# Tuning a minibinder against flap endonuclease Xni

The target is the 5'-3' exonuclease domain of flap endonuclease Xni from Shewanella baltica. Its binding site is largely helical and mixes hydrophobic side chains with charged ones.

Target sequence: ERSQFLDLMALAGDSGNKIPGIAGIGPKSAAELLKTFRSLPTLFSSLSNLGAKQAKKLAEGKEMARLSYKLAQLQTDLPLNINLKDFRVIDSL

Starting 93-residue minibinder: SIERVFRLFRQLLRITSQMTDLAIERVKVRVKGDDPEKEEELEEQLKEKYEEFSETADEFFKHIREVAGGSEAGQELMRTVRRMKPWAFALLD

Folding the sequences together gives this model.
């Protein structure tokens, strides 16, 4: 789903698209967290339900996750293939 | 000219990438919390880049209307750039 995709990117990041995510949280951990908590707001309001080490990583990385969410939205809203499509459009002009 | 439209679009993408780098650095400085002067400096750099984005976008719209104002392809490219601006603005937060 689009909203869970953005939540996943916010946690795990995507180095290929310069989306940093939360340090120490990889794709598997992010997927497990979202399977349990369903959304970032719920996850961040529920840190007391996690082990202390993971809760610390998430708390310290919350602001980077918020930025990463915004960065992932751009990738979704502005297609990464825009240069190829836009070149064809510009060439036709 | 079409070449100028293409150059301006590439410049918009580059400014967006620069703003992304600045936004990431600002989060790192904010989380560390020991250099408020640096955080403010990055904030000002982000604002300056957004102004550069806005001026470049205005120039882009001026030239694309002269070359392709009536075409469906030109309208798609204009719509794309129109969506980039509020996203770039959101990076100032």

All structures here are computed, as is every judgment of whether binding rises, falls or holds; nothing is measured. Each candidate is made from, and compared with, the reference, meaning the best design so far. Mutations are always in the binder.

## 1. p.Ala68Ile and p.Arg83Gln

Binder loop residue Ala68 grazes target Leu93, while Arg83, in helix 3, forms a salt bridge with target Asp77. The binder carrying both mutations is computed to bind comparably to the reference, which stays. Ile68 finds no lasting contact, and Gln83 rests against target Leu78. The salt bridge appears dispensable in this combination.

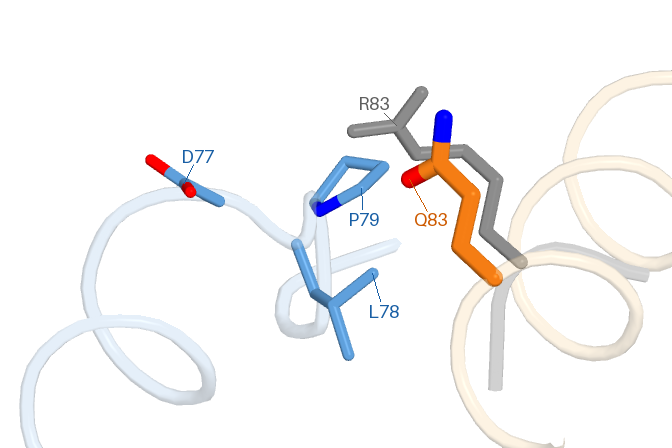
The p.Arg83Gln mutation near target Asp77, Leu78 and Pro79, with the old side chain gray, the new one orange and target residues blue. Each close-up shows one of several predicted models, with close polar atoms joined by dashes; the text counts only contacts that most of the models share.

## 2. p.Ala73Tyr and p.Asp93Trp

Ala73, in binder helix 3, lies against target Val89, and the terminal Asp93 brushes target Lys70. Note on this pair: predicted binding goes down, so it is dropped. Tyr73 meets target Leu93 instead, while Trp93 only skims the lysine. Added bulk or the loss of a negative charge near that lysine could be responsible, but the two mutations cannot be separated.

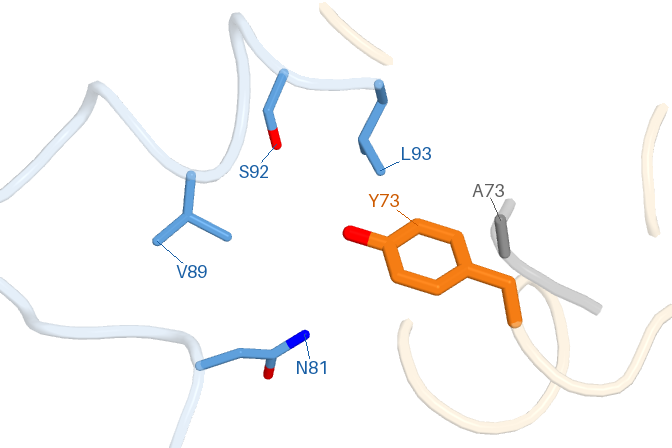
The p.Ala73Tyr mutation near target Val89, Ser92 and Leu93.

## 3. p.Phe9Leu and p.Ala68Phe

Phe9, in binder helix 1, contacts target Ile82, and Ala68 grazes target Leu93. In simulations of the complex, this variant is predicted to bind as favorably as the reference and is set aside. Leu9 finds target Phe87, perhaps trading one hydrophobic contact for another. Phe68, like isoleucine before it, gains no stable partner.

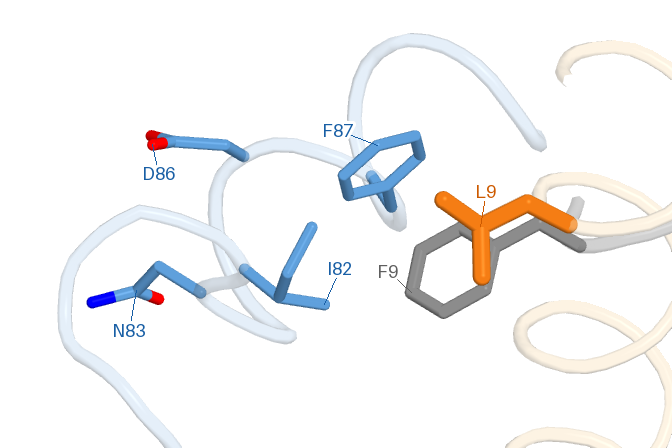
The p.Phe9Leu mutation near target Ile82 and Phe87.

## 4. p.Glu3Met

Glu3, in the binder's opening loop, has no persistent target contact. Computationally, the p.Glu3Met binder compares favorably with the reference and replaces it. Met3 has no persistent contact either, but the binder shifts: its Ala73 gains target Asp86 and Phe87, and its Glu76 reaches target Pro79. The benefit may be indirect, since no contact at the mutated position explains it.

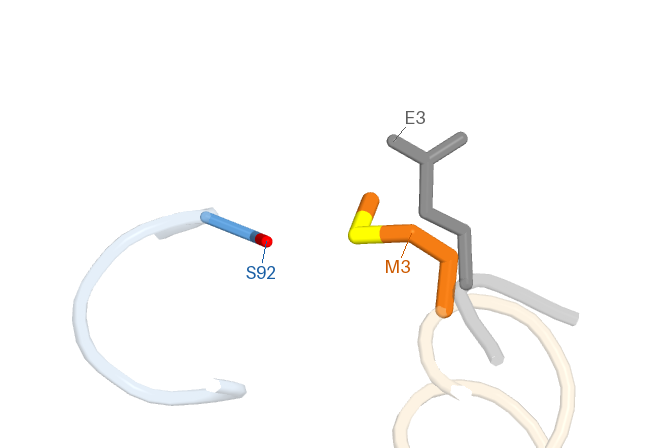
The p.Glu3Met mutation near target Ser92.

## 5. p.Val27Asn

Val27, in binder helix 1, nestles against target Glu63, Met64 and Leu67. Note on p.Val27Asn: predicted binding falls sharply, and the mutation is rejected.

Asn27 still touches target Met64 and Leu67 and adds a hydrogen bond to the backbone of target Glu63. However, binder Arg30 loses its salt bridge to that glutamate, and binder Ile24 loses target Met64. A polar amide probably suits this greasy patch poorly, with the hydrogen bond failing to repay the disturbance.

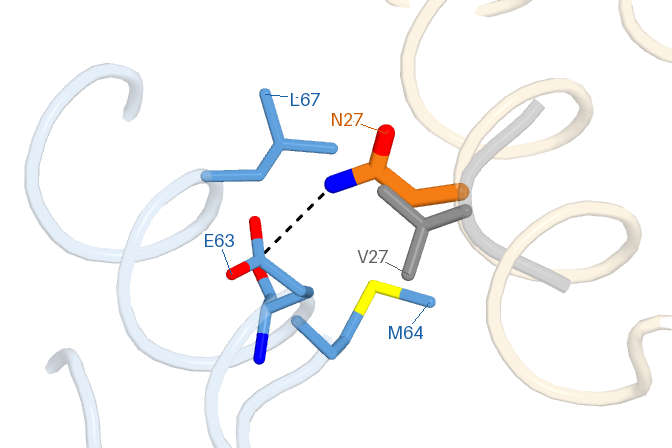
The p.Val27Asn mutation near target Glu63, Met64 and Leu67.

## 6. p.Phe6Pro

Phe6, early in binder helix 1, now leans on target Leu84. In simulations, the p.Phe6Pro variant is predicted to bind more favorably and becomes the reference. Pro6 meets target Ile90 as the binder shifts again, giving up helix 3 contacts with target Pro79 and Asp86. Proline is often tolerated near the start of a helix, and its compact ring may permit better seating, though the contacts alone do not explain the gain.

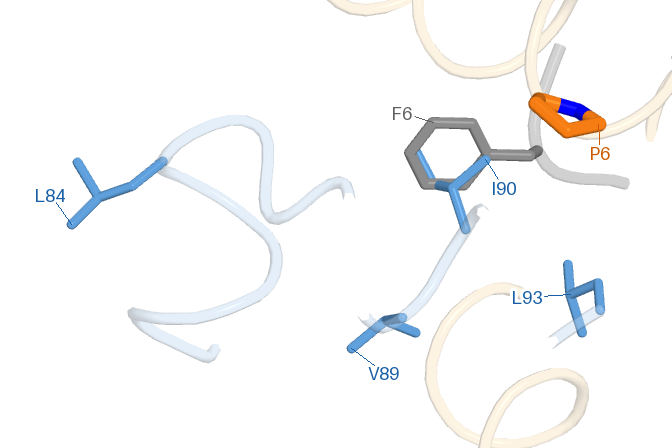
The p.Phe6Pro mutation near target Leu84 and Ile90.

## 7. p.Leu77Tyr

Leu77, in binder helix 3, makes no lasting target contact. Computationally, the p.Leu77Tyr binder performs comparably to the reference, which stands. The tyrosine reaches target Ile82, Phe87 and Ile90. An aromatic ring suits such hydrophobic neighbors, yet extra contact does not automatically improve the prediction.

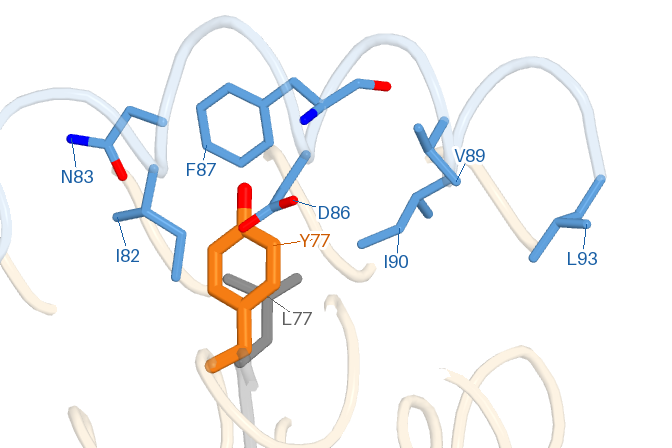
The p.Leu77Tyr mutation near target Ile82, Phe87 and Ile90.

## 8. p.Thr80Ile

Thr80, in binder helix 3, lightly touches target Leu78, Pro79 and Asn83. Note on p.Thr80Ile: predicted binding stays put, as does the reference. Ile80 settles against target Pro79 and Ile82, suggesting room for a nonpolar side chain but little reward for one.

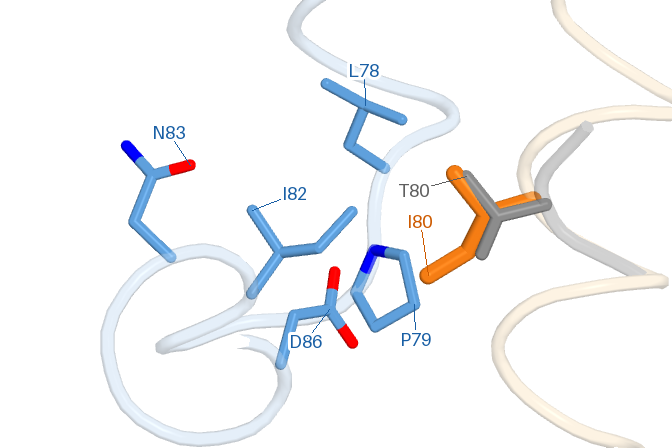
The p.Thr80Ile mutation near target Leu78, Pro79 and Ile82.

## 9. p.Leu77Met

Binder Leu77 still lacks a stable target partner. In the modelled complex, the p.Leu77Met variant binds as favorably as the reference and is not retained. Flexible methionine reaches target Ile90, but as with tyrosine, reaching this patch seems insufficient by itself.

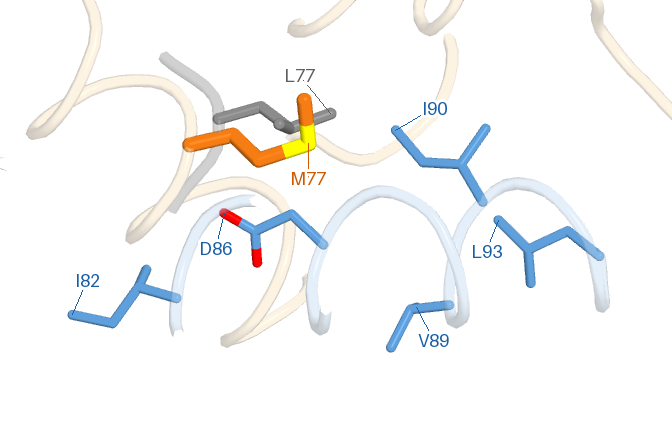
The p.Leu77Met mutation near target Ile82 and Ile90.

## 10. p.Leu77Tyr and p.Trp87Gln

Binder Leu77 has no steady partner, whereas Trp87, also in helix 3, lies against target Leu71 and Leu74 and hydrogen-bonds to the backbone of target Lys70. The binder carrying both mutations is predicted to bind more favorably, making it the new reference.

Tyr77 contacts target Phe87 and Ile90. Gln87 keeps target Leu74 and hydrogen-bonds to target Asp77. Binder Leu13 gains target Leu78 and binder Leu91 gains target Leu71, while binder Pro6 leaves target Ile90. Because tyrosine alone made no clear difference, the gain points to glutamine, possibly in cooperation with it. The slimmer amide may let neighbors close in while satisfying the aspartate.

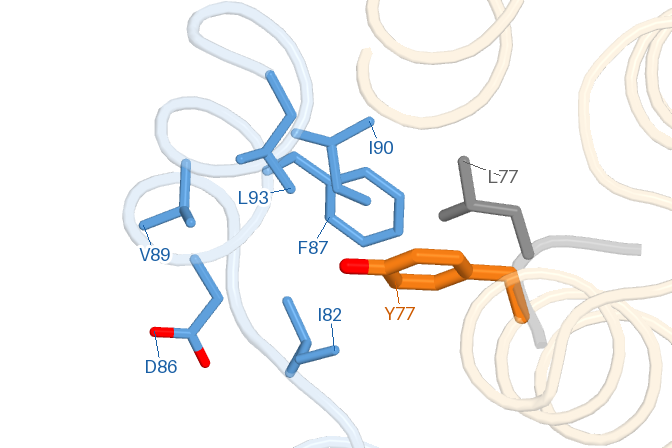
The p.Leu77Tyr mutation near target Phe87 and Ile90.

## 11. p.Leu13Ile

Leu13, in binder helix 1, rests on target Leu78. Note on p.Leu13Ile: predicted binding holds level, so leucine stays. Ile13 keeps that partner, although binder Tyr77 loses target Ile90. Either branched hydrophobic shape seems adequate.

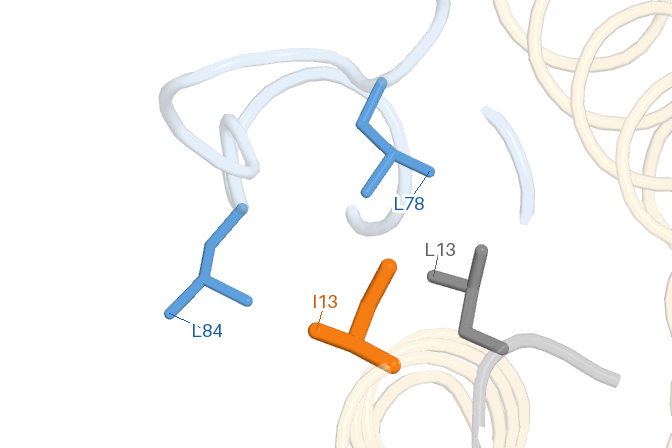
The p.Leu13Ile mutation near target Leu78 and Leu84.

## 12. p.Phe9Ala

Binder Phe9 now sits against target Phe87. In simulations, the p.Phe9Ala variant matches the reference without displacing it. Ala9 contacts target Leu80 and Ile82, and binder Val5 and Pro6 also reach that isoleucine. Such rearrangement may compensate for the missing ring.

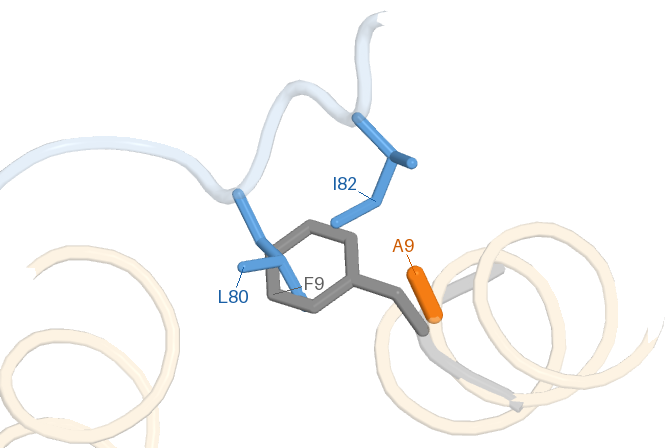
The p.Phe9Ala mutation near target Leu80 and Ile82, with the old binder laid onto the new pose.

## 13. p.Gly74Ala

Gly74, in binder helix 3, has no regular target contact. Computationally, the p.Gly74Ala binder is comparable to the reference, so glycine remains. Ala74 just grazes target Ile90, which binder Val67 gains and binder Tyr77 loses. Alanine generally favors helices, but no net benefit shows here.

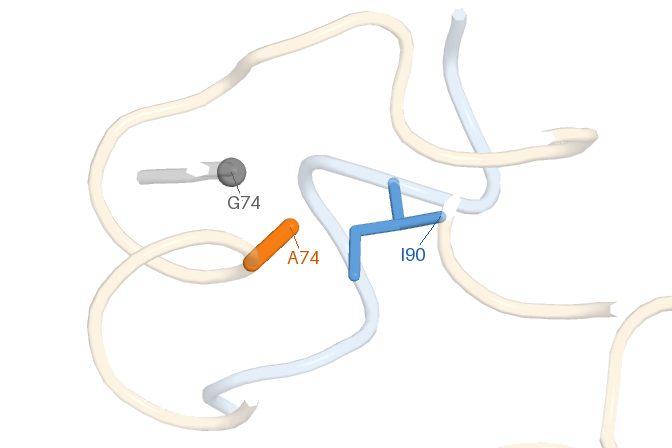
The p.Gly74Ala mutation near target Ile90.

## 14. p.Ser17Asn and p.Ala73Arg

Ser17, in binder helix 1, hydrogen-bonds to target Lys18, while Ala73 now has no lasting partner. Note on this pair: predicted binding is about unchanged, and neither mutation is kept. Asn17 preserves the hydrogen bond, and Arg73 forms a salt bridge with target Asp86. Both pairings are chemically suitable, though their effects could offset each other.

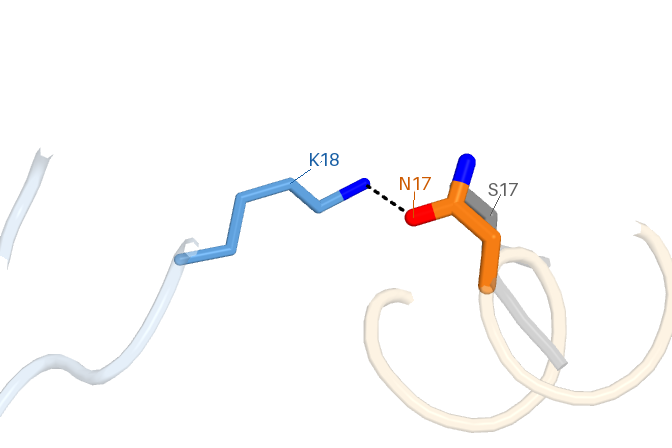
The p.Ser17Asn mutation near target Lys18.

## 15. p.Ala73Arg

Here only the unengaged binder Ala73 changes. In simulations, the p.Ala73Arg variant is predicted to bind about as well as the reference, which stays. The salt bridge to target Asp86 returns, but binder Phe9 loses target Phe87 amid other reshuffling. Competition from water may limit the bridge's value. The similar outcome also suggests that Asn17 made little difference.

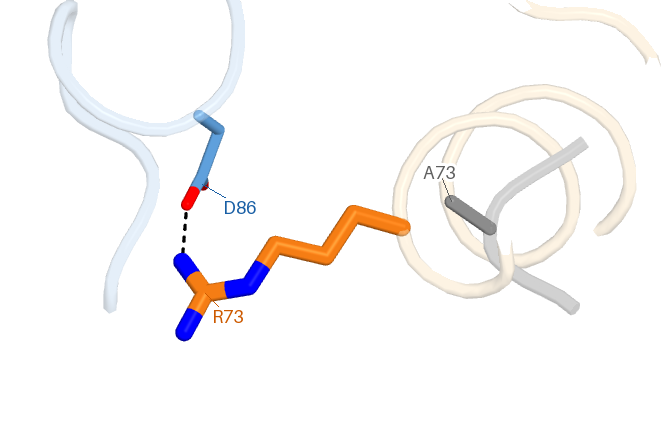
The p.Ala73Arg mutation near target Asp86.

## 16. p.Gly69Pro

Gly69 lies in a binder loop without steady target contact. Computationally, the p.Gly69Pro binder is on a par with the reference and is not adopted. Pro69 also finds no partner, and several helix 1 contacts lapse. Any loop stiffening apparently brings no net advantage.

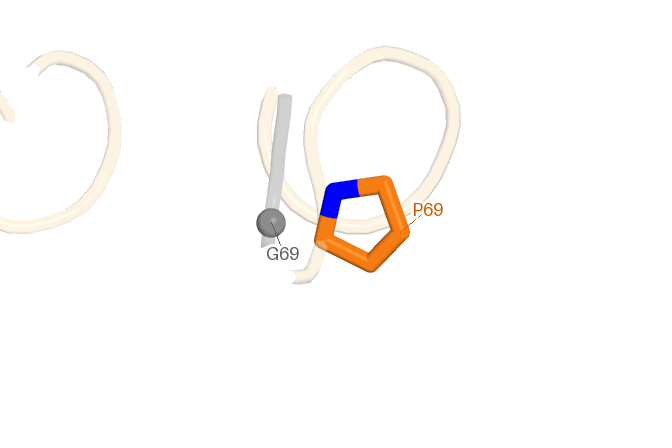
The p.Gly69Pro mutation, with no target residue close enough to draw.

## What the target wants

The best design is candidate 10, carrying p.Glu3Met, p.Phe6Pro, p.Leu77Tyr and p.Trp87Gln. It is predicted to bind far better than the start, with a confidently modelled interface.

Final sequence: SIMRVPRLFRQLLRITSQMTDLAIERVKVRVKGDDPEKEEELEEQLKEKYEEFSETADEFFKHIREVAGGSEAGQEYMRTVRRMKPQAFALLD

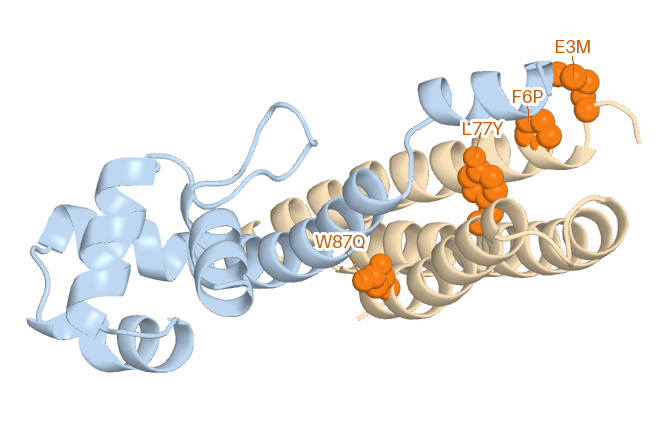
The final complex, with the target pale blue, the binder pale orange and side chains that differ from the start as orange spheres.

The predictions favor a hydrophobic core in which binder Thr20, Ala23, Ile24 and Val27 cover target Met64, Leu67 and Leu71, with binder Leu13 and Met84 on target Leu78. Around it, binder Ser17 and Asp21 pair with target Lys18, binder Arg30 with target Glu63, and binder Asp93 with target Lys70. Most of these positions were never varied, so their roles are inferred from the structure.

The computed gains favor methionine at binder position 3 and proline at 6, both finally resting on target Asp91. They also favor glutamine at 87, bonded to target Asp77, together with tyrosine at 77 against target Phe87 and Ile90. Binder position 9 tolerates smaller nonpolar residues, while extra packing at 80 or a salt bridge from 73 adds little.

Above all, the predictions favor keeping binder position 27 nonpolar. Avoid asparagine there, and avoid combining tyrosine at 73 with tryptophan at 93.